Q: The target is a nuclear transport factor 2 family protein from Actinomycetota.

Target sequence: MTDPLAAVEAHLAAFNARDLQALSAGFRDDAVFATGDELVIGRRGITAFFAEAFAQPLRAELRLQRSVTDDDTVACEMAERLTLDDGRSHDLALATFYTVRDGALARVKVYREDGSAFASGSDPWS

Starting minibinder: LNEIFNAMTTEELEALAATLKVIKEGQKEALRKGYDPEYYKDAIRYTGQFIQFVEVYIAIRKEE

Structure prediction before any mutation:
């Protein structure tokens, strides 16, 4: 029995570690990843998407702030810290909806909030 | 690449981001029409990631 949140937390850990093998293994073969105006279908394409992202001179780190789980869906509020190679950084607020099937990610839809008061990397609710 | 961006105004950086978005739309149109699918799939991903880099740089500049 696999907790949907556990699959999401494993995904975030793999992303933050830049562990492409672990990250790829966390997606279903037929997974769909949607971010902004981009739609990536299938584990192979998703793996290529993240490999290219990890090759950029921009380091991204995700921090889960809050989640709500309903059945196979995990809705997450997250902070994303984006760091330039000179150490300067910028924080984004994200909302991401994950669908988990058989312990692996089947669907991911990422929403990014521009100019958010919540994007500072702190949890303003705590 | 930071050296070049440091020499640009925020307005110029915003124009670059807008231009890259137009280029990306052209790449998507080419893919839809069936031109060189492997090339355009890769080009769209790279252009999108470069847009993100420029927009992060603009955001950092505005926070200063």

All structures and binding outcomes here are computed predictions, not laboratory measurements.

The first edit is Tyr46→Ser, in the binder's third helix, where the tyrosine only grazes target Glu52 and Gln56. Does it sacrifice binding strength?

A: No, predicted strength improves. Ser46 hydrogen-bonds to target Glu52, and binder Gln49 gains a hydrogen bond to the backbone of target Ala53. The small hydroxyl side chain seems better placed than the ring. This mutant becomes the parent sequence, the base for further edits until another improves on it.

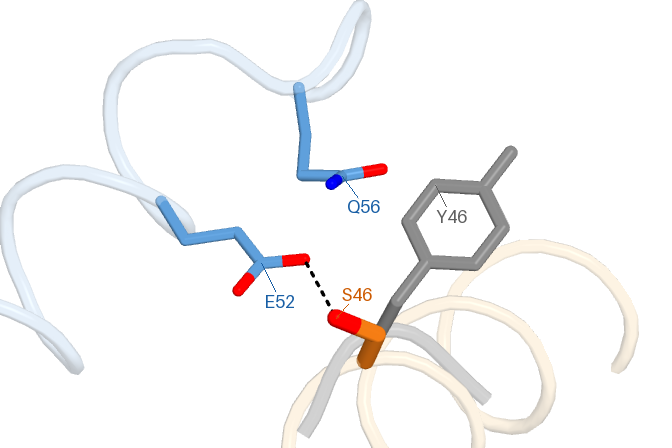
Tyr46→Ser, with the old side chain gray, the new one orange, and target Glu52 and Gln56 blue. Dashes in these pictures mark polar contacts in a single prediction; the description keeps to bonds found in a majority of the models.

Q: Binder Ile60, late in helix 3, rests against target Leu84, Arg88, Ser89 and His90. Is the Ile60→Ser mutant a better binder than the parent sequence?

A: No, it is predicted to be poorer. Its placement is too uncertain to describe new contacts, but serine probably lacks the nonpolar bulk to fill this spot.

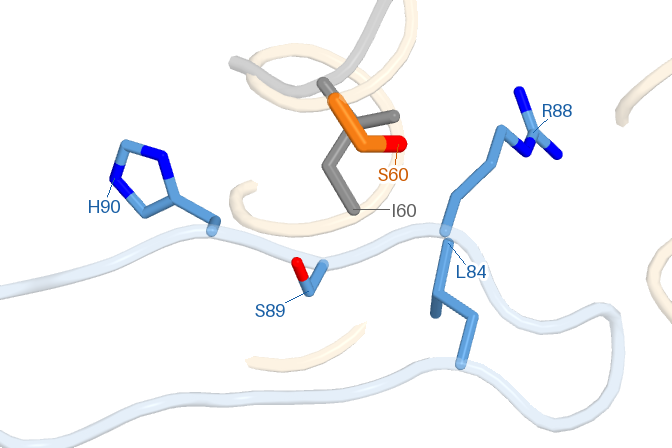
Ile60→Ser beside target Leu84, Arg88, Ser89 and His90.

Q: In the same helix, Tyr57 touches target Leu84 and Arg88 and hydrogen-bonds to the latter. Up, down or flat: how does Tyr57→His affect binding?

A: Flat, in the prediction. His57 keeps only target Leu84, and other packing shifts, suggesting that the bond to the arginine is dispensable. The parent sequence keeps tyrosine.

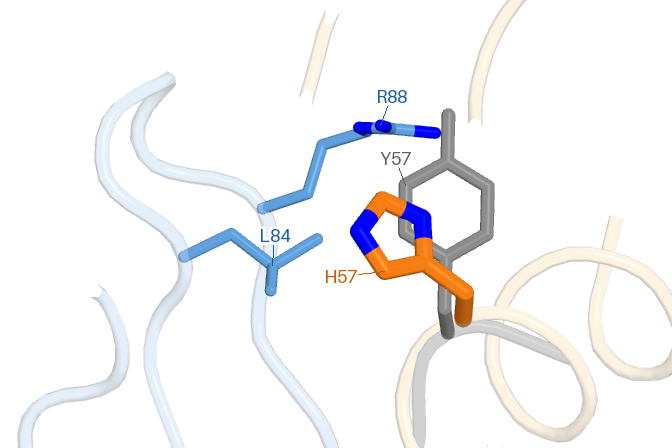
Tyr57→His with target Leu84 and Arg88.

Q: Binder Phe53, midway along helix 3, lies against target Pro57, Leu58 and Leu84. Does Phe53→Ser cost binding strength?

A: Yes, computed strength falls. Serine hardly reaches target Gln56 and Leu58, and binder Ile44 loses contact with target Glu38. The likely cost is leaving a hydrophobic patch uncovered.

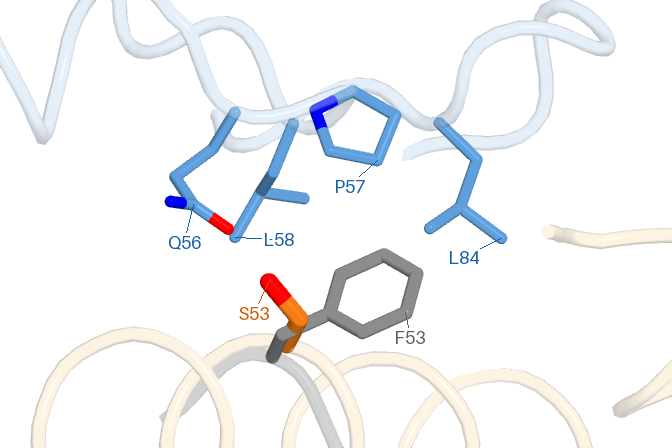
Phe53→Ser near target Gln56, Pro57, Leu58 and Leu84.

Q: Does Phe53→Leu, replacing that same ring, make a better binder?

A: Yes, it is predicted to. Leu53 keeps target Pro57 and Leu58, while binder Val56 takes up contact with target Leu84. Binder Tyr57 loses its hydrogen bond to target Arg88. A smaller hydrophobic side chain may let the helix settle more comfortably. Leu53 joins the parent sequence.

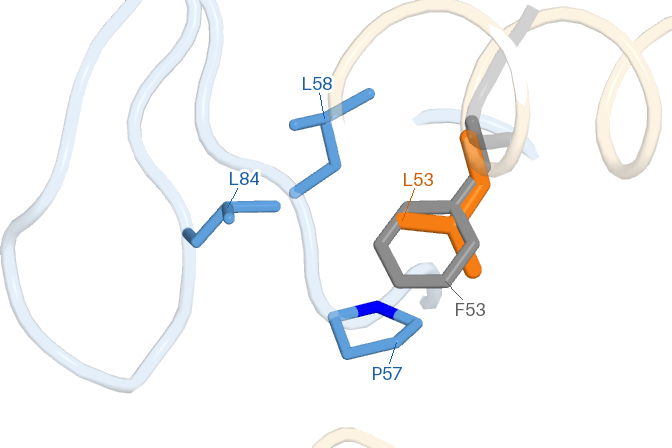
Phe53→Leu with target Pro57, Leu58 and Leu84.

Q: With binder Leu53 now on target Pro57 and Leu58, does Leu53→Tyr send binding up, send it down or leave it flat?

A: Down, as modelled. Tyrosine keeps both contacts, adds target Leu84 and hydrogen-bonds to target Asp85, as does binder Asn2. These gains don't explain the decline, though the large ring may fit less easily.

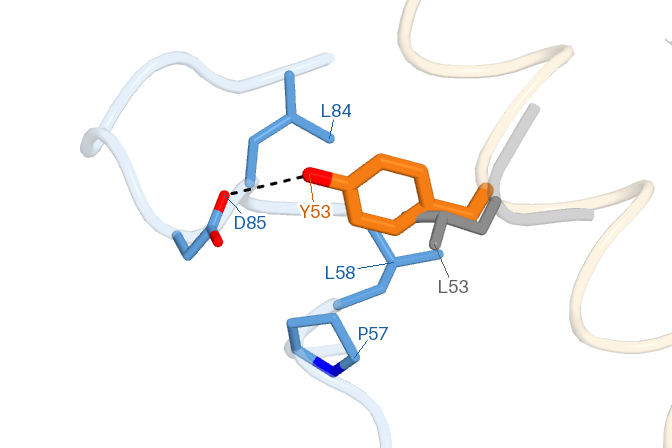
Leu53→Tyr among target Pro57, Leu58, Leu84 and Asp85.

Q: Does the subtler edit of that leucine, Leu53→Ile, sacrifice strength?

A: Yes, predicted strength drops. Isoleucine still meets target Pro57 and Leu58 and adds Gln56, so no lost contact accounts for it. Branching next to the backbone may suit this helical site less well. Leucine stays.

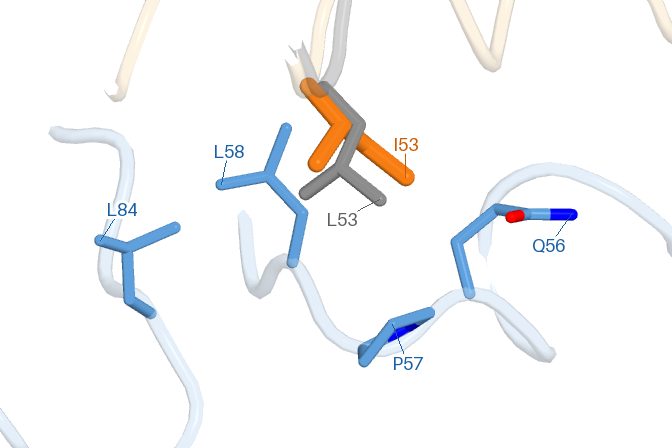
Leu53→Ile beside target Gln56, Pro57, Leu58 and Leu84.

Q: Binder Arg45, early in helix 3, lies along target Ala48, Phe49 and Glu52, forming a salt bridge with the glutamate. Is Arg45→Phe an improvement?

A: No, it is predicted to be a far poorer binder. The ring touches target Phe49 and Glu52 but cannot pair with the charge. Binder Lys24, Lys28 and Ile44 also lose contacts at target Asp37 and Glu38, so the damage probably extends beyond the salt bridge.

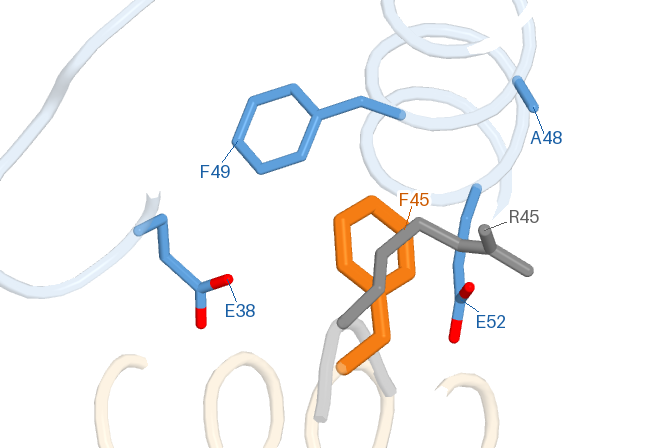
Arg45→Phe with target Glu38, Ala48, Phe49 and Glu52.

Q: Binder Tyr57 now touches only target Leu84. Up, down or flat for Tyr57→Trp?

A: Computed binding is flat. Tryptophan reaches target Arg88 as well as Leu84, but the contact with Leu84, common to all these rings, appears sufficient. Tyrosine remains.

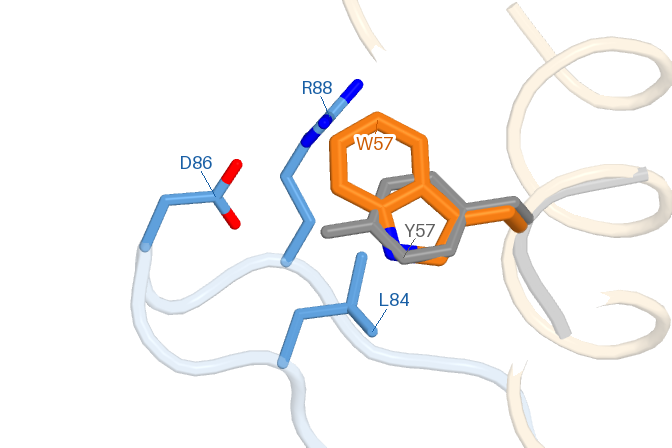
Tyr57→Trp near target Leu84, Asp86 and Arg88.

Q: In the binder's first helix, Asn6 hydrogen-bonds to target Arg88. Does Asn6→Gln give up strength?

A: No, predicted strength is preserved. The longer amide loses the bond and only brushes the arginine, which suggests that this bond contributes little. The edit is not carried forward.

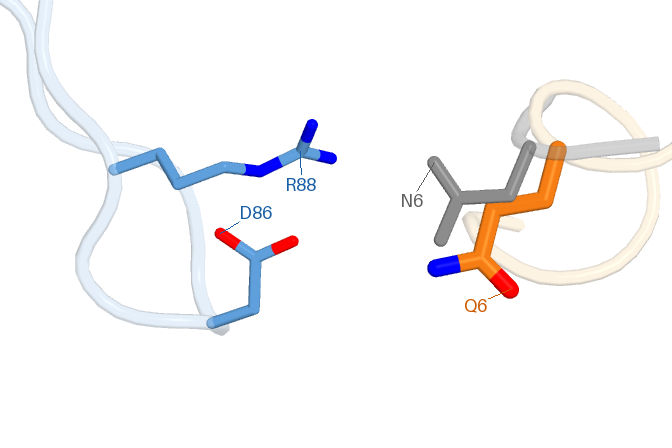
Asn6→Gln with target Asp86 and Arg88.

Q: Binder Lys24, in helix 2, forms salt bridges with target Asp37 and Glu38 and leans on the latter. Does Lys24→His bind better than the parent sequence?

A: No, it is expected to bind far more poorly. Histidine scarcely reaches either acid, and binder Lys28 loses its hydrogen bond to the backbone of target Asp37. Shorter and mostly neutral, histidine is probably no substitute for a long, positive side chain.

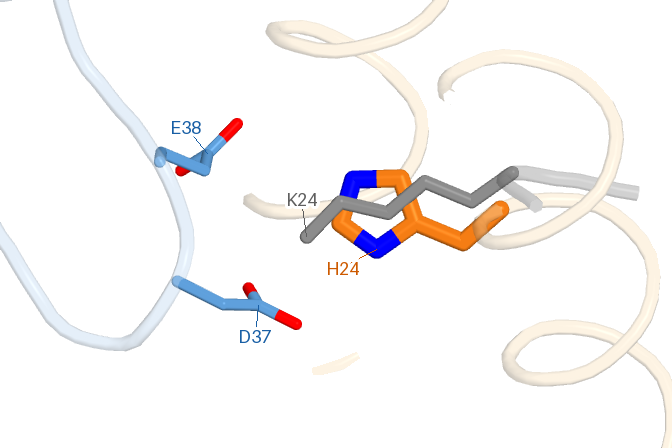
Lys24→His beside target Asp37 and Glu38.

Q: Binder Ser46 hydrogen-bonds to target Glu52. Which way, if any, does Ser46→Asn move binding?

A: Down, by prediction. Asparagine makes only glancing contact with the glutamate, and binder Ile44 comes away from target Glu38. An amide can donate hydrogen bonds, but its geometry seems unsuited to this one.

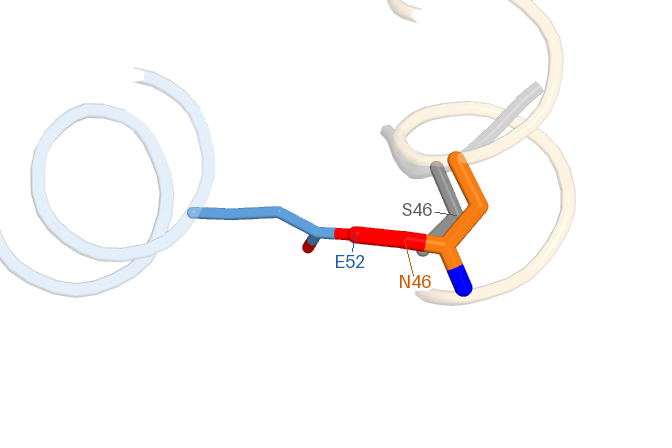
Ser46→Asn with target Glu52.

Q: Binder Gln52, in helix 3, sits against target Leu58. Does Gln52→Tyr sacrifice strength?

A: Yes, modelled strength declines. Tyrosine keeps that contact and adds target Leu82, but binder Lys24 and Ile44 lose their packing against target Glu38, and binder Val56 leaves target Leu84. Making room for the ring may disturb the wider fit.

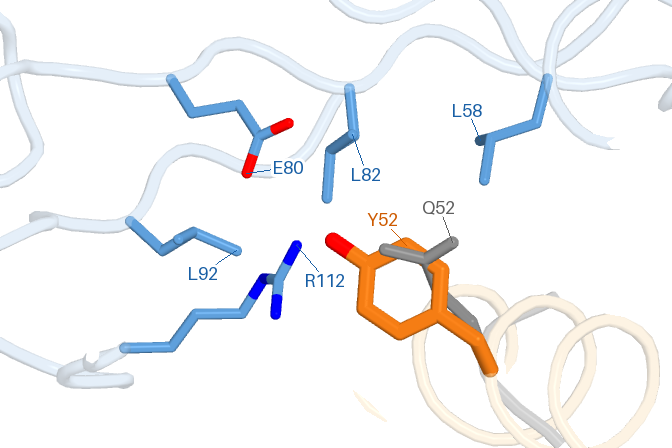
Gln52→Tyr among target Leu58, Glu80, Leu82, Leu92 and Arg112.

Q: Farther along that helix, Ala59 touches target His90. Is the Ala59→Glu mutant the better binder?

A: No, it is predicted to be the poorer one. Glutamate touches the same histidine, so the contacts offer no explanation. Partly shielding a charge from water may be the cost.

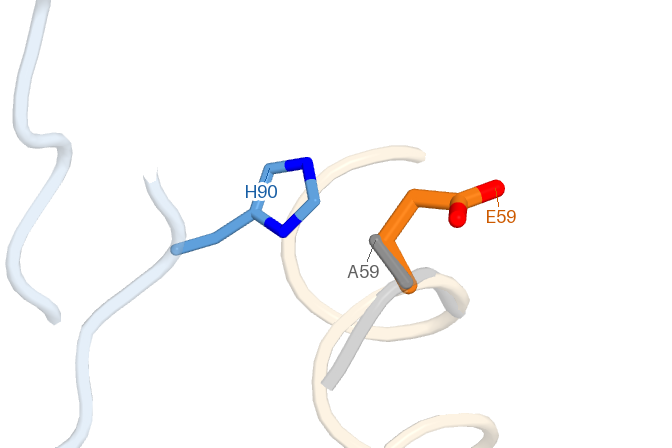
Ala59→Glu beside target His90.

Q: Binder Val56, also in helix 3, nestles among target Leu58, Leu82 and Leu84. Up, down or flat for Val56→Phe?

A: Sharply down, as computed. The ring keeps those leucines and reaches target Ser89 and His90, but binder Gln52 loses target Leu58, and binder Ile60 loses target Leu84 and Ser89. It probably overfills the space and displaces its neighbors.

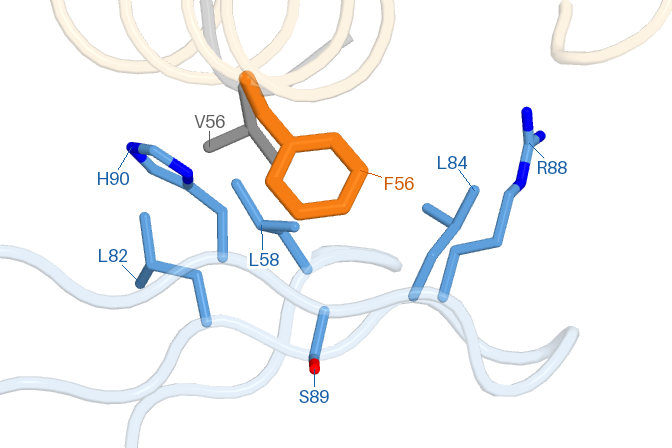
Val56→Phe with target Leu58, Leu82, Leu84, Arg88, Ser89 and His90.

Q: Binder Gln49, in helix 3, hydrogen-bonds to the target backbone at Phe49 and Ala53 and touches target Glu52, Ala53 and Gln56. Does Gln49→Phe cost strength?

A: No, predicted strength improves. The binder's new ring lies against the target's own Phe49, along with Glu52, Ala53 and Gln56. Burying nonpolar surface seems to outweigh losing the hydrogen bonds and the contact between binder Leu53 and target Pro57. The edit enters the parent sequence.

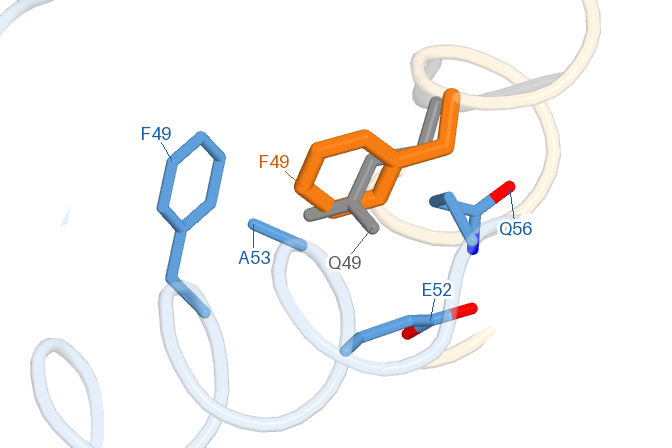
Gln49→Phe beside target Phe49, Glu52, Ala53 and Gln56.

Q: Binder Ser46 still bonds to target Glu52. Does Ser46→His outdo this parent sequence?

A: No, their predicted binding is on par. Histidine hydrogen-bonds to the glutamate and also rests against it. That bond, which tyrosine and asparagine lack, seems to matter more than size. Serine is retained.

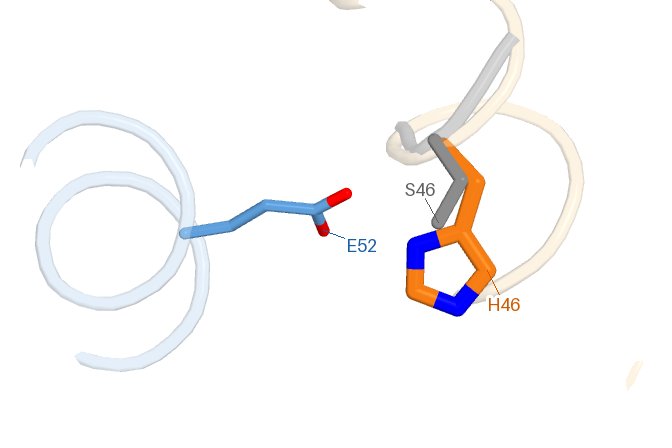
Ser46→His with target Glu52.

Q: Binder Arg45 still spans target Ala48, Phe49 and Glu52, salt bridge included. Is binding up, down or flat with Arg45→Thr?

A: Down, in the prediction. Threonine touches target Phe49 and Glu52, while binder Asn2 loses a hydrogen bond to target Asp86. Like phenylalanine, it forfeits the salt bridge and target Ala48, suggesting that arginine's charge and reach matter. Arginine stays.

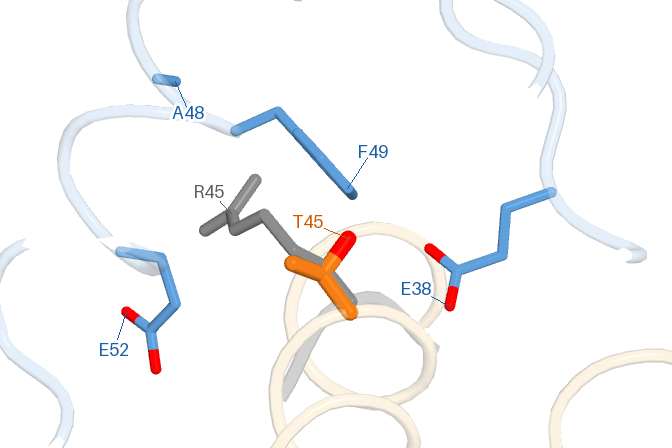
Arg45→Thr near target Glu38, Ala48, Phe49 and Glu52.

Q: Which design ranks best overall?

A: The one carrying Tyr46→Ser, Phe53→Leu and Gln49→Phe. It is predicted to bind far better than the start, with a confidently modelled interface.

Final sequence: LNEIFNAMTTEELEALAATLKVIKEGQKEALRKGYDPEYYKDAIRSTGFFIQLVEVYIAIRKEE

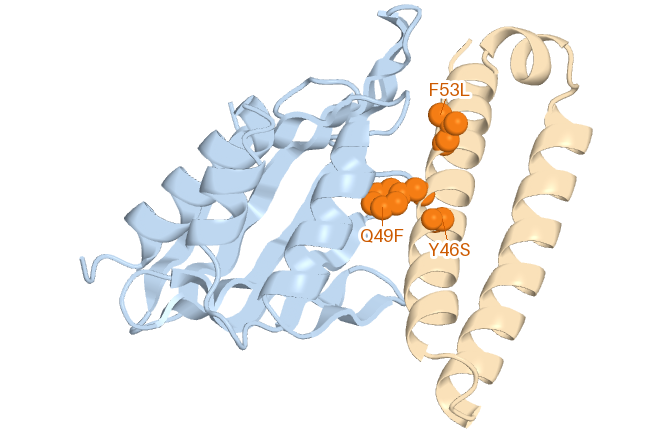
The final complex, with the target pale blue, the binder pale orange, and side chains that differ from the start as orange spheres.

Q: What does this target want from a binder?

A: The predictions favor a well-fitted hydrophobic face on binder helix 3: phenylalanine at 49 against the target's helix, leucine at 53 on target Leu58, compact valine at 56 among the target's leucines, and isoleucine at 60 by target Leu84 and His90. They also favor long, positive side chains facing acids, with binder Lys24 at target Asp37 and Glu38, and binder Arg45 at target Glu52. Binder position 46 does best with a hydrogen-bond donor to that same glutamate, either serine or histidine.

On the binder, position 57 tolerates histidine or tryptophan, and position 6 glutamine. The predictions discourage removing the charge at 24 or 45, shrinking 53 or 60 to serine, placing isoleucine at 53 or glutamate at 59, and putting aromatic rings at 52, 53 or especially 56. An added contact is best judged alongside what the rest of the interface loses.